User: The target is a DUF2190 family protein, possibly a single domain of it.

Target sequence: MAKGIFVQEGKALDYYNDGGAAIAYGDVVLMGALLGVAECDIPVGGLGAVSISGVYEMPADTGTAYAQGDALYWDASNKRVTKTSDSNTACGHAAAAKTSSAARALVRIG

Starting nanobody, numbered sequentially: DVQLVESGGGLVNPGGSLRLSCAASGRTSSPGLMGWFRQAPGKEREFVVAIGREGRTFDAVSLEGRFTISRDNAKNTVYLQINSLRPEDTAVYYCASVSGIALDLLERPDQWDYWGQGTLVTVSS

Predicted complex (target, then binder):
Amino acid sequence: MAKGIFVQEGKALDYYNDGGAAIAYGDVVLMGALLGVAECDIPVGGLGAVSISGVYEMPADTGTAYAQGDALYWDASNKRVTKTSDSNTACGHAAAAKTSSAARALVRIG
Amino acid sequence: DVQLVESGGGLVNPGGSLRLSCAASGRTSSPGLMGWFRQAPGKEREFVVAIGREGRTFDAVSLEGRFTISRDNAKNTVYLQINSLRPEDTAVYYCASVSGIALDLLERPDQWDYWGQGTLVTVSS
Repeated sequence: MAKGIFVQEGKALDYYNDGGAAIAYGDVVLMGALLGVAECDIPVGGLGAVSISGVYEMPADTGTAYAQGDALYWDASNKRVTKTSDSNTACGHAAAAKTSSAARALVRIG
Repeated sequence: DVQLVESGGGLVNPGGSLRLSCAASGRTSSPGLMGWFRQAPGKEREFVVAIGREGRTFDAVSLEGRFTISRDNAKNTVYLQINSLRPEDTAVYYCASVSGIALDLLERPDQWDYWGQGTLVTVSS
């Protein structure tokens, strides 16, 4: 069995933004199947840290309650977290329960 | 959506040079980061080099700088100059683009959004 060799703590990645607009602090950044949150503003052509771990308060769908530990997904079209996996990027797990009427959730990404 | 079309592949002798082109078209005015991968027979796609809209370049560590990328933003075209060609450079060369990328993941094909159909480079033995 191949061995894992520790390289570094994987809590954030250096992200190069070459898109059409600046990335704002707190924006969700998708990197293939990996999801992160910008730790700073990242201008076009710039580098900035994107966190890939931690507990974040994120927009969430209403009409659905979450239990602590529920698997959550990022709905890029609506820019919010949901329990629906269909075509959405895995976002981590609910760090706490969310009532059905709440529009924000605590999410452990990573 | 972005369409990428590669050209310039062909048969070359060892030690020779070749220049590949990748023209981008689509609804975006600029495709962002553009780069080259290659795939030799029976192997996985391998990152070669990339260039950002403002001219910043990213080279694969293993290729020792024999590959030079340049960009003409007026034509939405990138060029790959391959020097000192070796038989192991024989591969299909693919152009790819993405609007942003984590530097640690730059060499992973799954991080790139758009791909061309490829152009074959054959280096005779």

Advisor: All the structures and binding effects that follow are computed, and none is measured.

User: What happens with leucine 33 to isoleucine in CDR1, plus leucine 103 to proline in CDR3? Leu33 rests on the target's Tyr16 and makes a backbone hydrogen bond to Asp18. Leu103 pairs backbones with the target's Asp14 and touches Leu47.

Advisor: This variant scores far below the starting design, and no reliable binding arrangement emerges. Proline has no backbone NH to donate, so it may disrupt the pairing with Asp14, though the isoleucine could also be responsible.

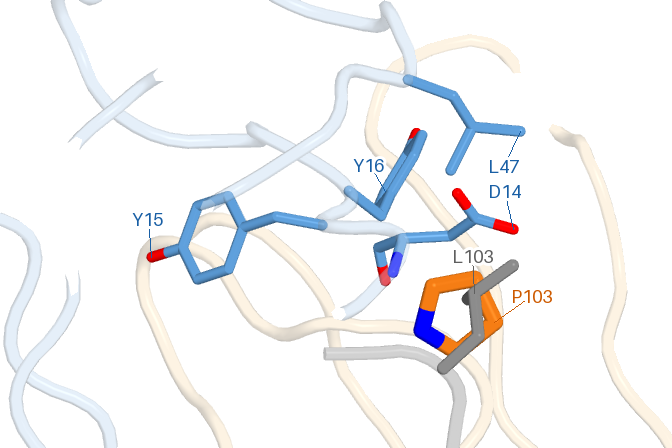
Leucine 103 to proline, overlaid on the earlier pose near target Asp14 and Leu47, with the old side chain gray, the new one orange and target residues blue. Each close-up shows one of several predicted models, with close polar atoms joined by dashes; the discussion ignores those that don't recur across predictions.

User: How about glutamate 54 to glutamine? This CDR2 residue only grazes the target's Val44 and Gly45.

Advisor: It is predicted to weaken binding. The nanobody docks differently, with Gln54 lying against the target's Asp14 and hydrogen bonding to its backbone. Removing the charge may permit this rearrangement, but the contacts don't explain the loss.

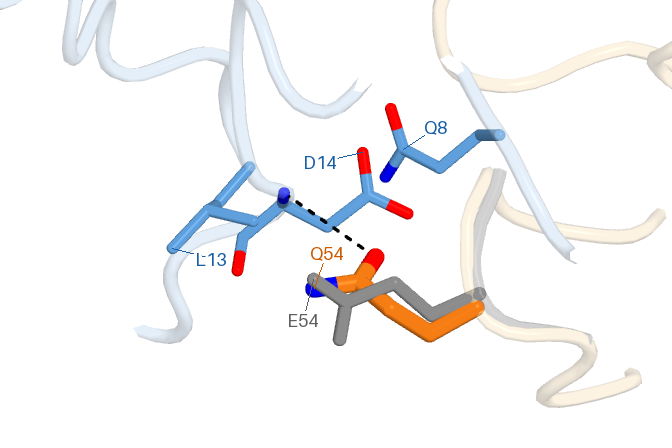
Glutamate 54 to glutamine near target Gln8, Leu13 and Asp14, with the old binder overlaid on the new pose.

User: And arginine 56 to lysine, where the CDR2 arginine leans on the target's Leu47?

Advisor: The score is essentially unchanged, so the starting design stays. Lys56 just brushes the target's Tyr16, and the binder's Asp104 loses its packing on Leu13. Either long, positive side chain seems acceptable here.

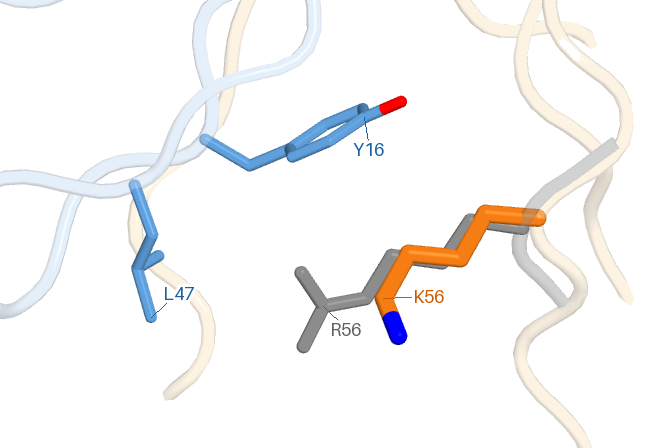
Arginine 56 to lysine, with target Tyr16 and Leu47.

User: What about glutamine 111 to alanine in CDR3? The glutamine touches the target's Met31 and hydrogen bonds to its backbone.

Advisor: The variant is inferior by the score, and its placement is uncertain. A methyl group can neither make that hydrogen bond nor reach as far, which probably accounts for the drop.

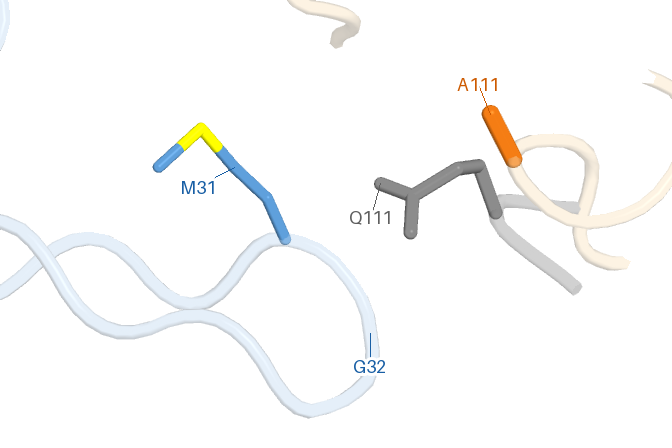
Glutamine 111 to alanine, with target Met31 and Gly32.

User: Phe58 in CDR2 sits against the target's Tyr16. What does phenylalanine 58 to leucine do?

Advisor: It is predicted to weaken binding greatly, leaving no dependable model of the complex. Leucine is still hydrophobic, so the loss suggests that the size or flat face of the ring matters against the tyrosine.

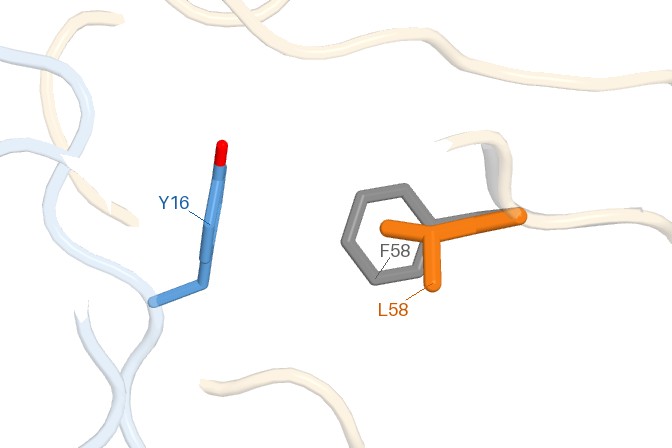
Phenylalanine 58 to leucine beside target Tyr16, overlaid on the earlier pose.

User: How does alanine 102 to tyrosine fare? This CDR3 alanine contacts the target's Leu13.

Advisor: It scores far below the starting design and cannot be placed with confidence. The neighboring binder residues, 101 and 103, both pair with the target's backbone, so a large ring with a polar tip may not fit between them without disturbing those bonds.

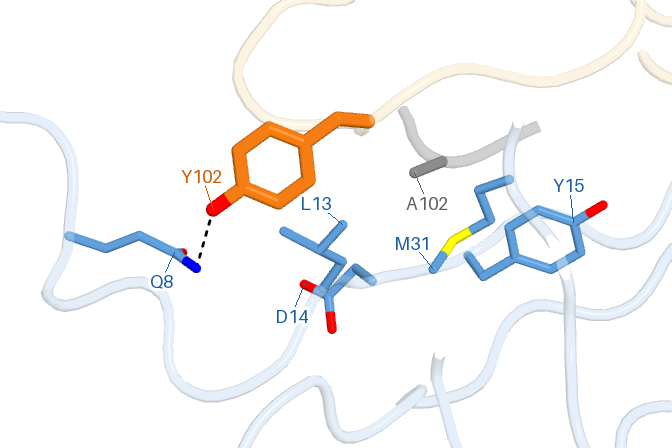
Alanine 102 to tyrosine, with target Gln8, Leu13, Tyr15 and Met31.

User: What if Glu54, with its faint contact to the target's Val44 and Gly45, is shortened: glutamate 54 to aspartate?

Advisor: That is inferior by the score. Asp54 forms a hydrogen bond to the target's Tyr16, yet this brings no net benefit. Burying a charged group may offset the new bond, but the cause is unclear.

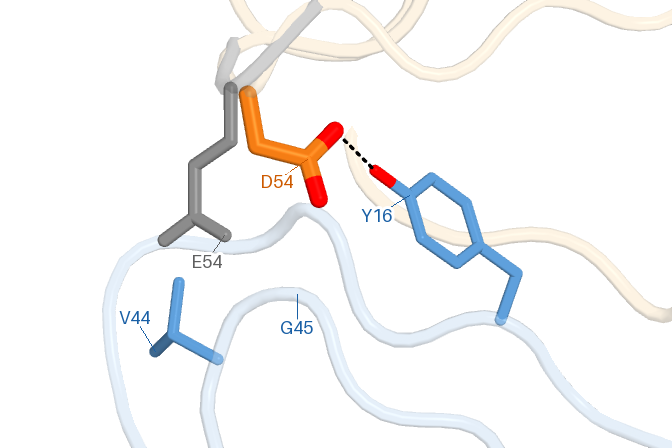
Glutamate 54 to aspartate, with target Tyr16, Val44 and Gly45.

User: What about glutamate 54 to glutamine with isoleucine 101 to valine? Glu54 skims the target's Val44 and Gly45, while Ile101 in CDR3 pairs backbones with Tyr16.

Advisor: Together they are predicted to weaken binding, and the docking is unresolved. The glutamine already lowers the score alone, so this says little about valine, which could in principle keep the backbone bond.

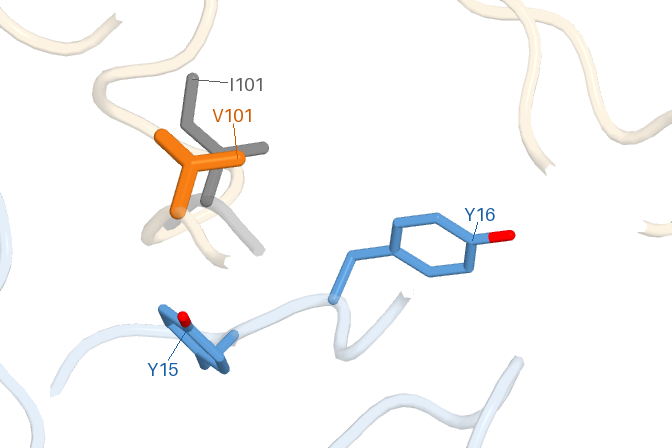
Isoleucine 101 to valine near target Tyr15 and Tyr16, overlaid on the earlier pose.

User: And aspartate 104 to leucine? This CDR3 aspartate lies against the target's Leu13.

Advisor: The variant scores far above the starting design and becomes the best design so far. Leu104 makes only light contact with the target's Val7, Gln8 and Leu13, so extra packing hardly explains a gain this large. More likely it helps to replace a charge, which is costly to pull out of water, with a nonpolar group beside a largely hydrophobic patch.

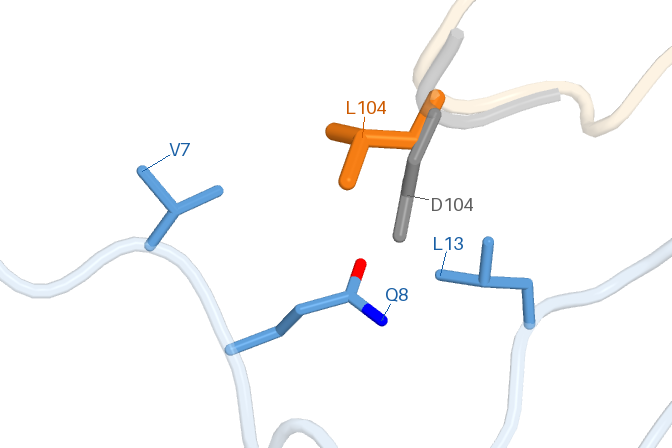
Aspartate 104 to leucine, with target Val7, Gln8 and Leu13.

User: With Leu104 in place, what does serine 99 to arginine do? The backbone of this CDR3 serine hydrogen bonds to the backbone of the target's Asp18 and Gly19.

Advisor: It scores about level with the best design so far and is not kept. Arg99 preserves both bonds and adds contact with Gly19. This position seems to work through its backbone, with the side chain mattering little.

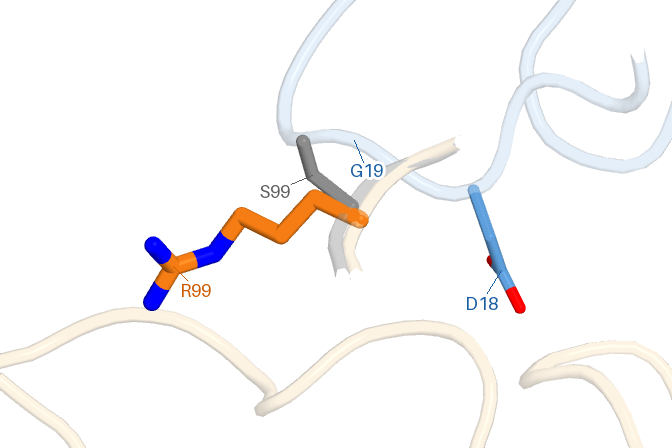
Serine 99 to arginine, with target Asp18 and Gly19.

User: What about arginine 53 to threonine with glutamate 54 to glutamine? Arg53 in CDR2 packs against the target's Asp18, forms a salt bridge with it and hydrogen bonds to Asp18 and Gly19. Glu54 still scarcely reaches Val44 and Gly45.

Advisor: The pair is predicted to strengthen binding, and both join Leu104 in the best design so far. Thr53 keeps the packing and backbone hydrogen bond to Asp18 and adds a side-chain bond to it, while Gln54 settles on Val44 and Gly45. The salt bridge and the bond to Gly19 are gone, as is the bond from the binder's Leu33 to Asp18.

Gln54 is unfavorable alone in the starting design, so its effect may depend on its neighbors. Swapping adjacent opposite charges for neutral residues perhaps lets the loop fit more closely, but neither substitution can take the credit alone.

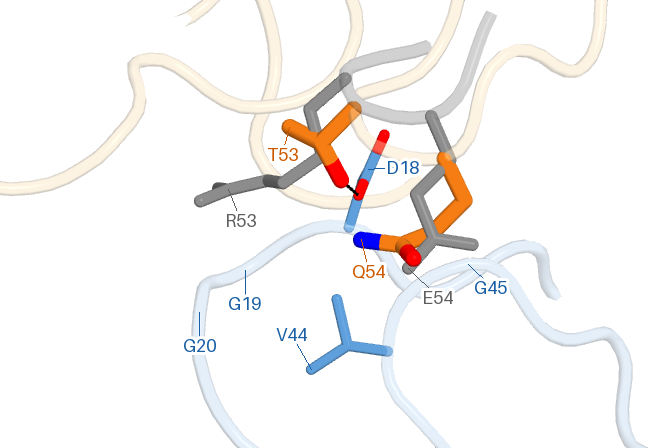
Arginine 53 to threonine and glutamate 54 to glutamine, with target Asp18, Gly19, Val44 and Gly45.

User: Next door, the binder's Gly52 lightly touches the target's Tyr16 and Asp18. How does glycine 52 to glutamate do?

Advisor: It is greatly inferior by the score, with no trustworthy docking. There may be little room for a side chain here, and a negative one would also face repulsion from Asp18.

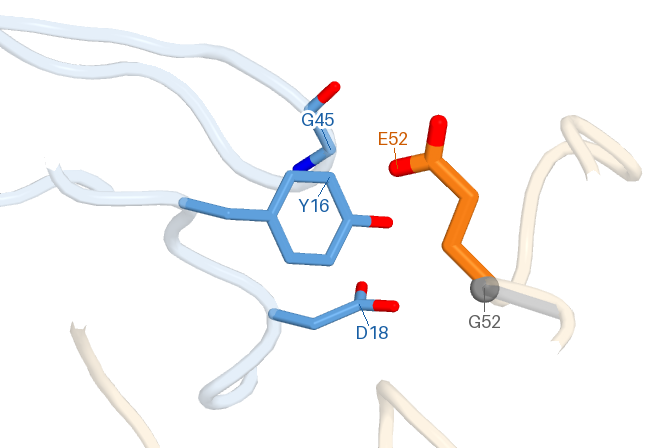
Glycine 52 to glutamate near target Tyr16, Asp18 and Gly45, overlaid on the earlier pose.

User: And arginine 56 to lysine with leucine 103 to aspartate? Arg56 now contacts the target's Tyr16 and Leu47. Leu103 pairs backbones with Asp14 and rests on Leu47.

Advisor: This combination falls far below the best design so far in score, and no clear complex forms in the prediction. Since lysine alone is neutral in the starting design, the aspartate is the likelier cause. It would bring a negative charge close to Asp14 and give up hydrophobic contact with Leu47.

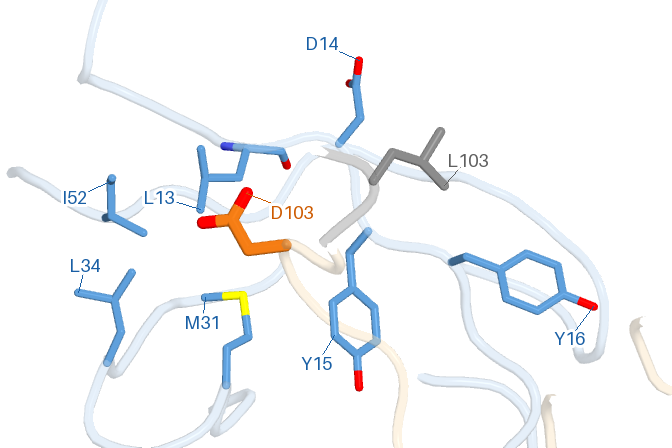
Leucine 103 to aspartate near target Leu13, Asp14 and Tyr16, overlaid on the earlier pose.

User: What about glycine 52 to valine, an uncharged residue where the glycine grazes the target's Tyr16 and Asp18?

Advisor: It is predicted to weaken binding sharply. Val52 does pack against Tyr16, but other binder residues lose their packing: Leu33 on Tyr16, Thr53 on Asp18 and Arg56 on Leu47. The valine seems to act as a wedge. Taken with the glutamate result, this points to bulk as the shared problem.

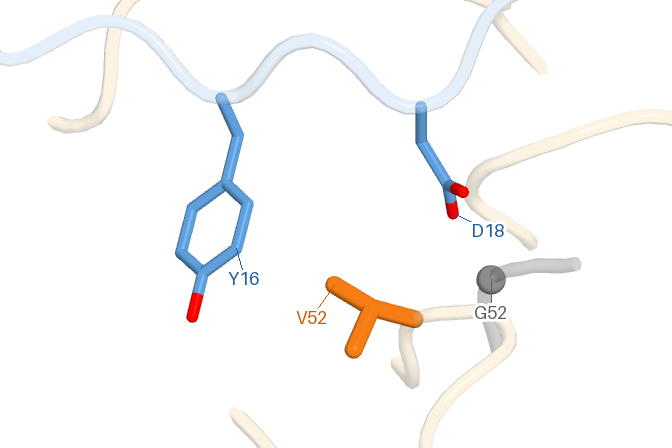
Glycine 52 to valine, with target Tyr16 and Asp18.

User: Ala102 still touches the target's Leu13. What happens with alanine 102 to glutamate?

Advisor: The score drops far below that of the best design so far, and the binding mode is uncertain. A carboxylate would probably be poorly solvated among the target's Leu13, Tyr15 and Met31.

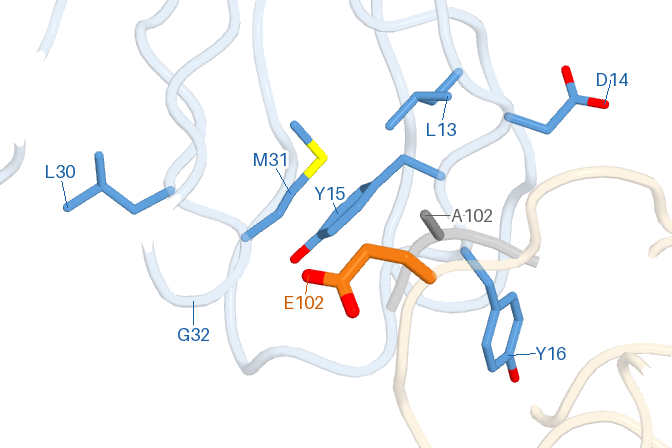
Alanine 102 to glutamate, with target Leu13, Tyr15, Leu30 and Met31.

User: How about leucine 33 to lysine with leucine 104 to phenylalanine? Leu33 lies on the target's Tyr16, and Leu104 now sits against Gln8.

Advisor: The variant is far inferior by the score and has no convincing placement. Lysine may put a charge into the packing around Tyr16, or phenylalanine may be too large for its site. The two effects cannot be separated.

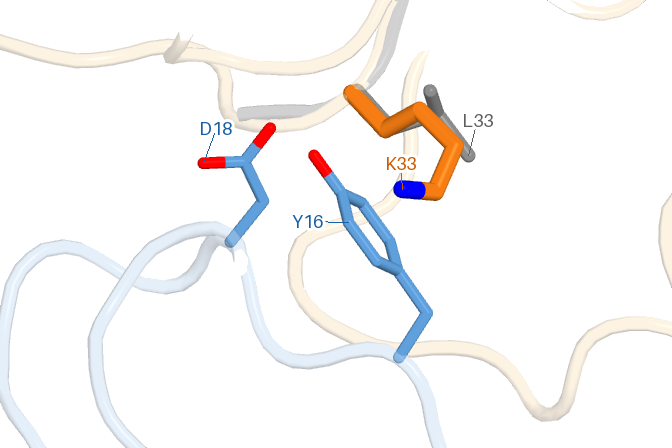
Leucine 33 to lysine near target Tyr16 and Asp18, overlaid on the earlier pose.

User: What does leucine 104 to asparagine do to that contact with the target's Gln8?

Advisor: It is predicted to weaken binding by a wide margin. Asn104 leaves Gln8 and only skims Leu13. Both aspartate and uncharged asparagine do much worse than leucine, so removing the charge is apparently not enough, and the position seems to need a hydrophobic side chain.

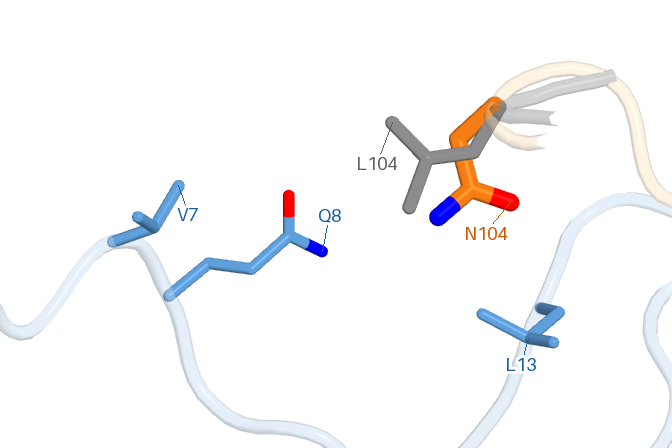
Leucine 104 to asparagine, with target Val7, Gln8 and Leu13.

User: And leucine 33 to histidine, where the leucine packs against the target's Tyr16?

Advisor: This scores far below the best design so far, without a dependable binding arrangement. A rigid, polar ring probably fits poorly where leucine meets the tyrosine. Isoleucine and lysine also appear in low-scoring variants, but only histidine isolates this position.

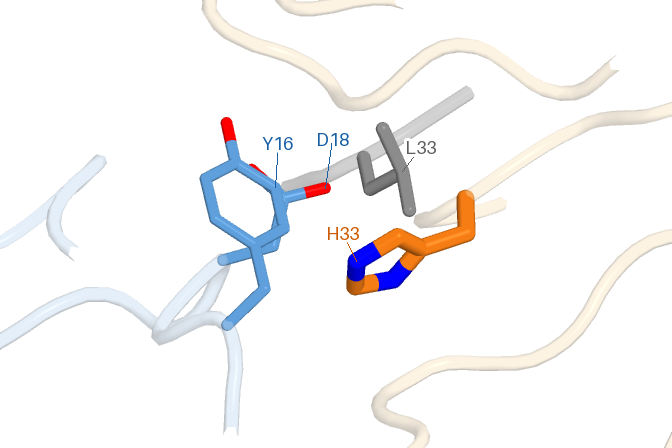
Leucine 33 to histidine, with target Tyr16 and Asp18.

User: What about alanine 102 to isoleucine, again at the contact with the target's Leu13?

Advisor: It is superior by the score and is kept. Ile102 reaches the target's Met31 as well as Leu13. Its binder neighbors gain packing too: Ile101 on Tyr16, Leu103 on Asp14 and Leu104 on Val7. A medium-sized hydrophobic side chain seems to fill space that alanine leaves empty, without the bulk of tyrosine or the charge of glutamate.

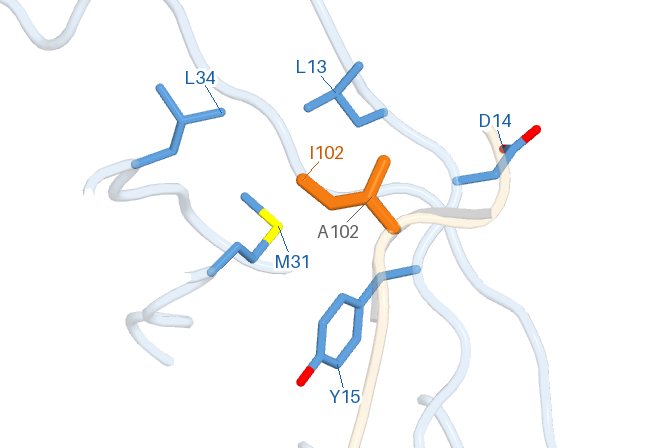
Alanine 102 to isoleucine, with target Leu13, Tyr15, Met31 and Leu34.

User: Which design is best overall?

Advisor: It is the one carrying arginine 53 to threonine, glutamate 54 to glutamine, alanine 102 to isoleucine and aspartate 104 to leucine. It scores far above the starting design, and its interface is predicted with confidence.

Final sequence: DVQLVESGGGLVNPGGSLRLSCAASGRTSSPGLMGWFRQAPGKEREFVVAIGTQGRTFDAVSLEGRFTISRDNAKNTVYLQINSLRPEDTAVYYCASVSGIILLLLERPDQWDYWGQGTLVTVSS

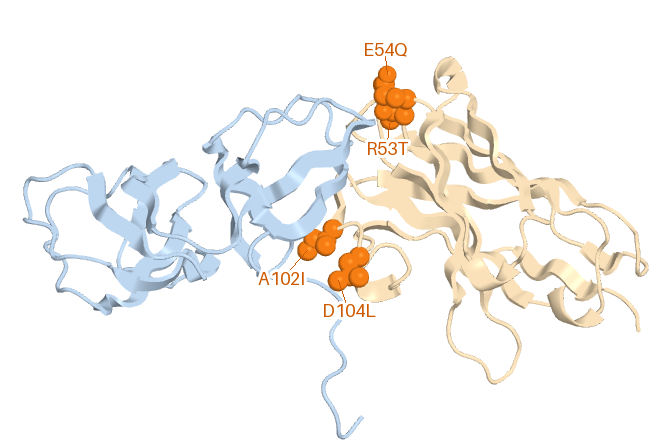
The final complex, with the target pale blue, the binder pale orange and side chains that differ from the start as orange spheres.

User: So what does this target want from a binder?

Advisor: The predictions favor a CDR3 that runs along the target's strand and adjoining loop, with binder residues 99, 101 and 103 pairing backbones with Asp18 and Gly19, Tyr16, and Asp14 respectively. They favor aliphatic side chains along that stretch: Ile102 against the target's Leu13 and Met31, Leu103 against Leu47, and Leu104 near Val7.

The target's Tyr16 is a hub for the binder's Leu33, Arg56, Phe58 and Ile101. The models prefer leucine at 33, the aromatic ring at 58 and glycine at 52, which seems to let the surfaces close. Neutral Thr53 and Gln54 are favored as a pair, facing the target's Asp18, Val44 and Gly45. Gln111 appears worth keeping, while lysine at 56 and arginine at 99 make little difference alone.

They disfavor added bulk at binder position 52, tyrosine or glutamate at 102, small polar residues at 104, histidine at 33 and, less certainly, proline or aspartate at 103.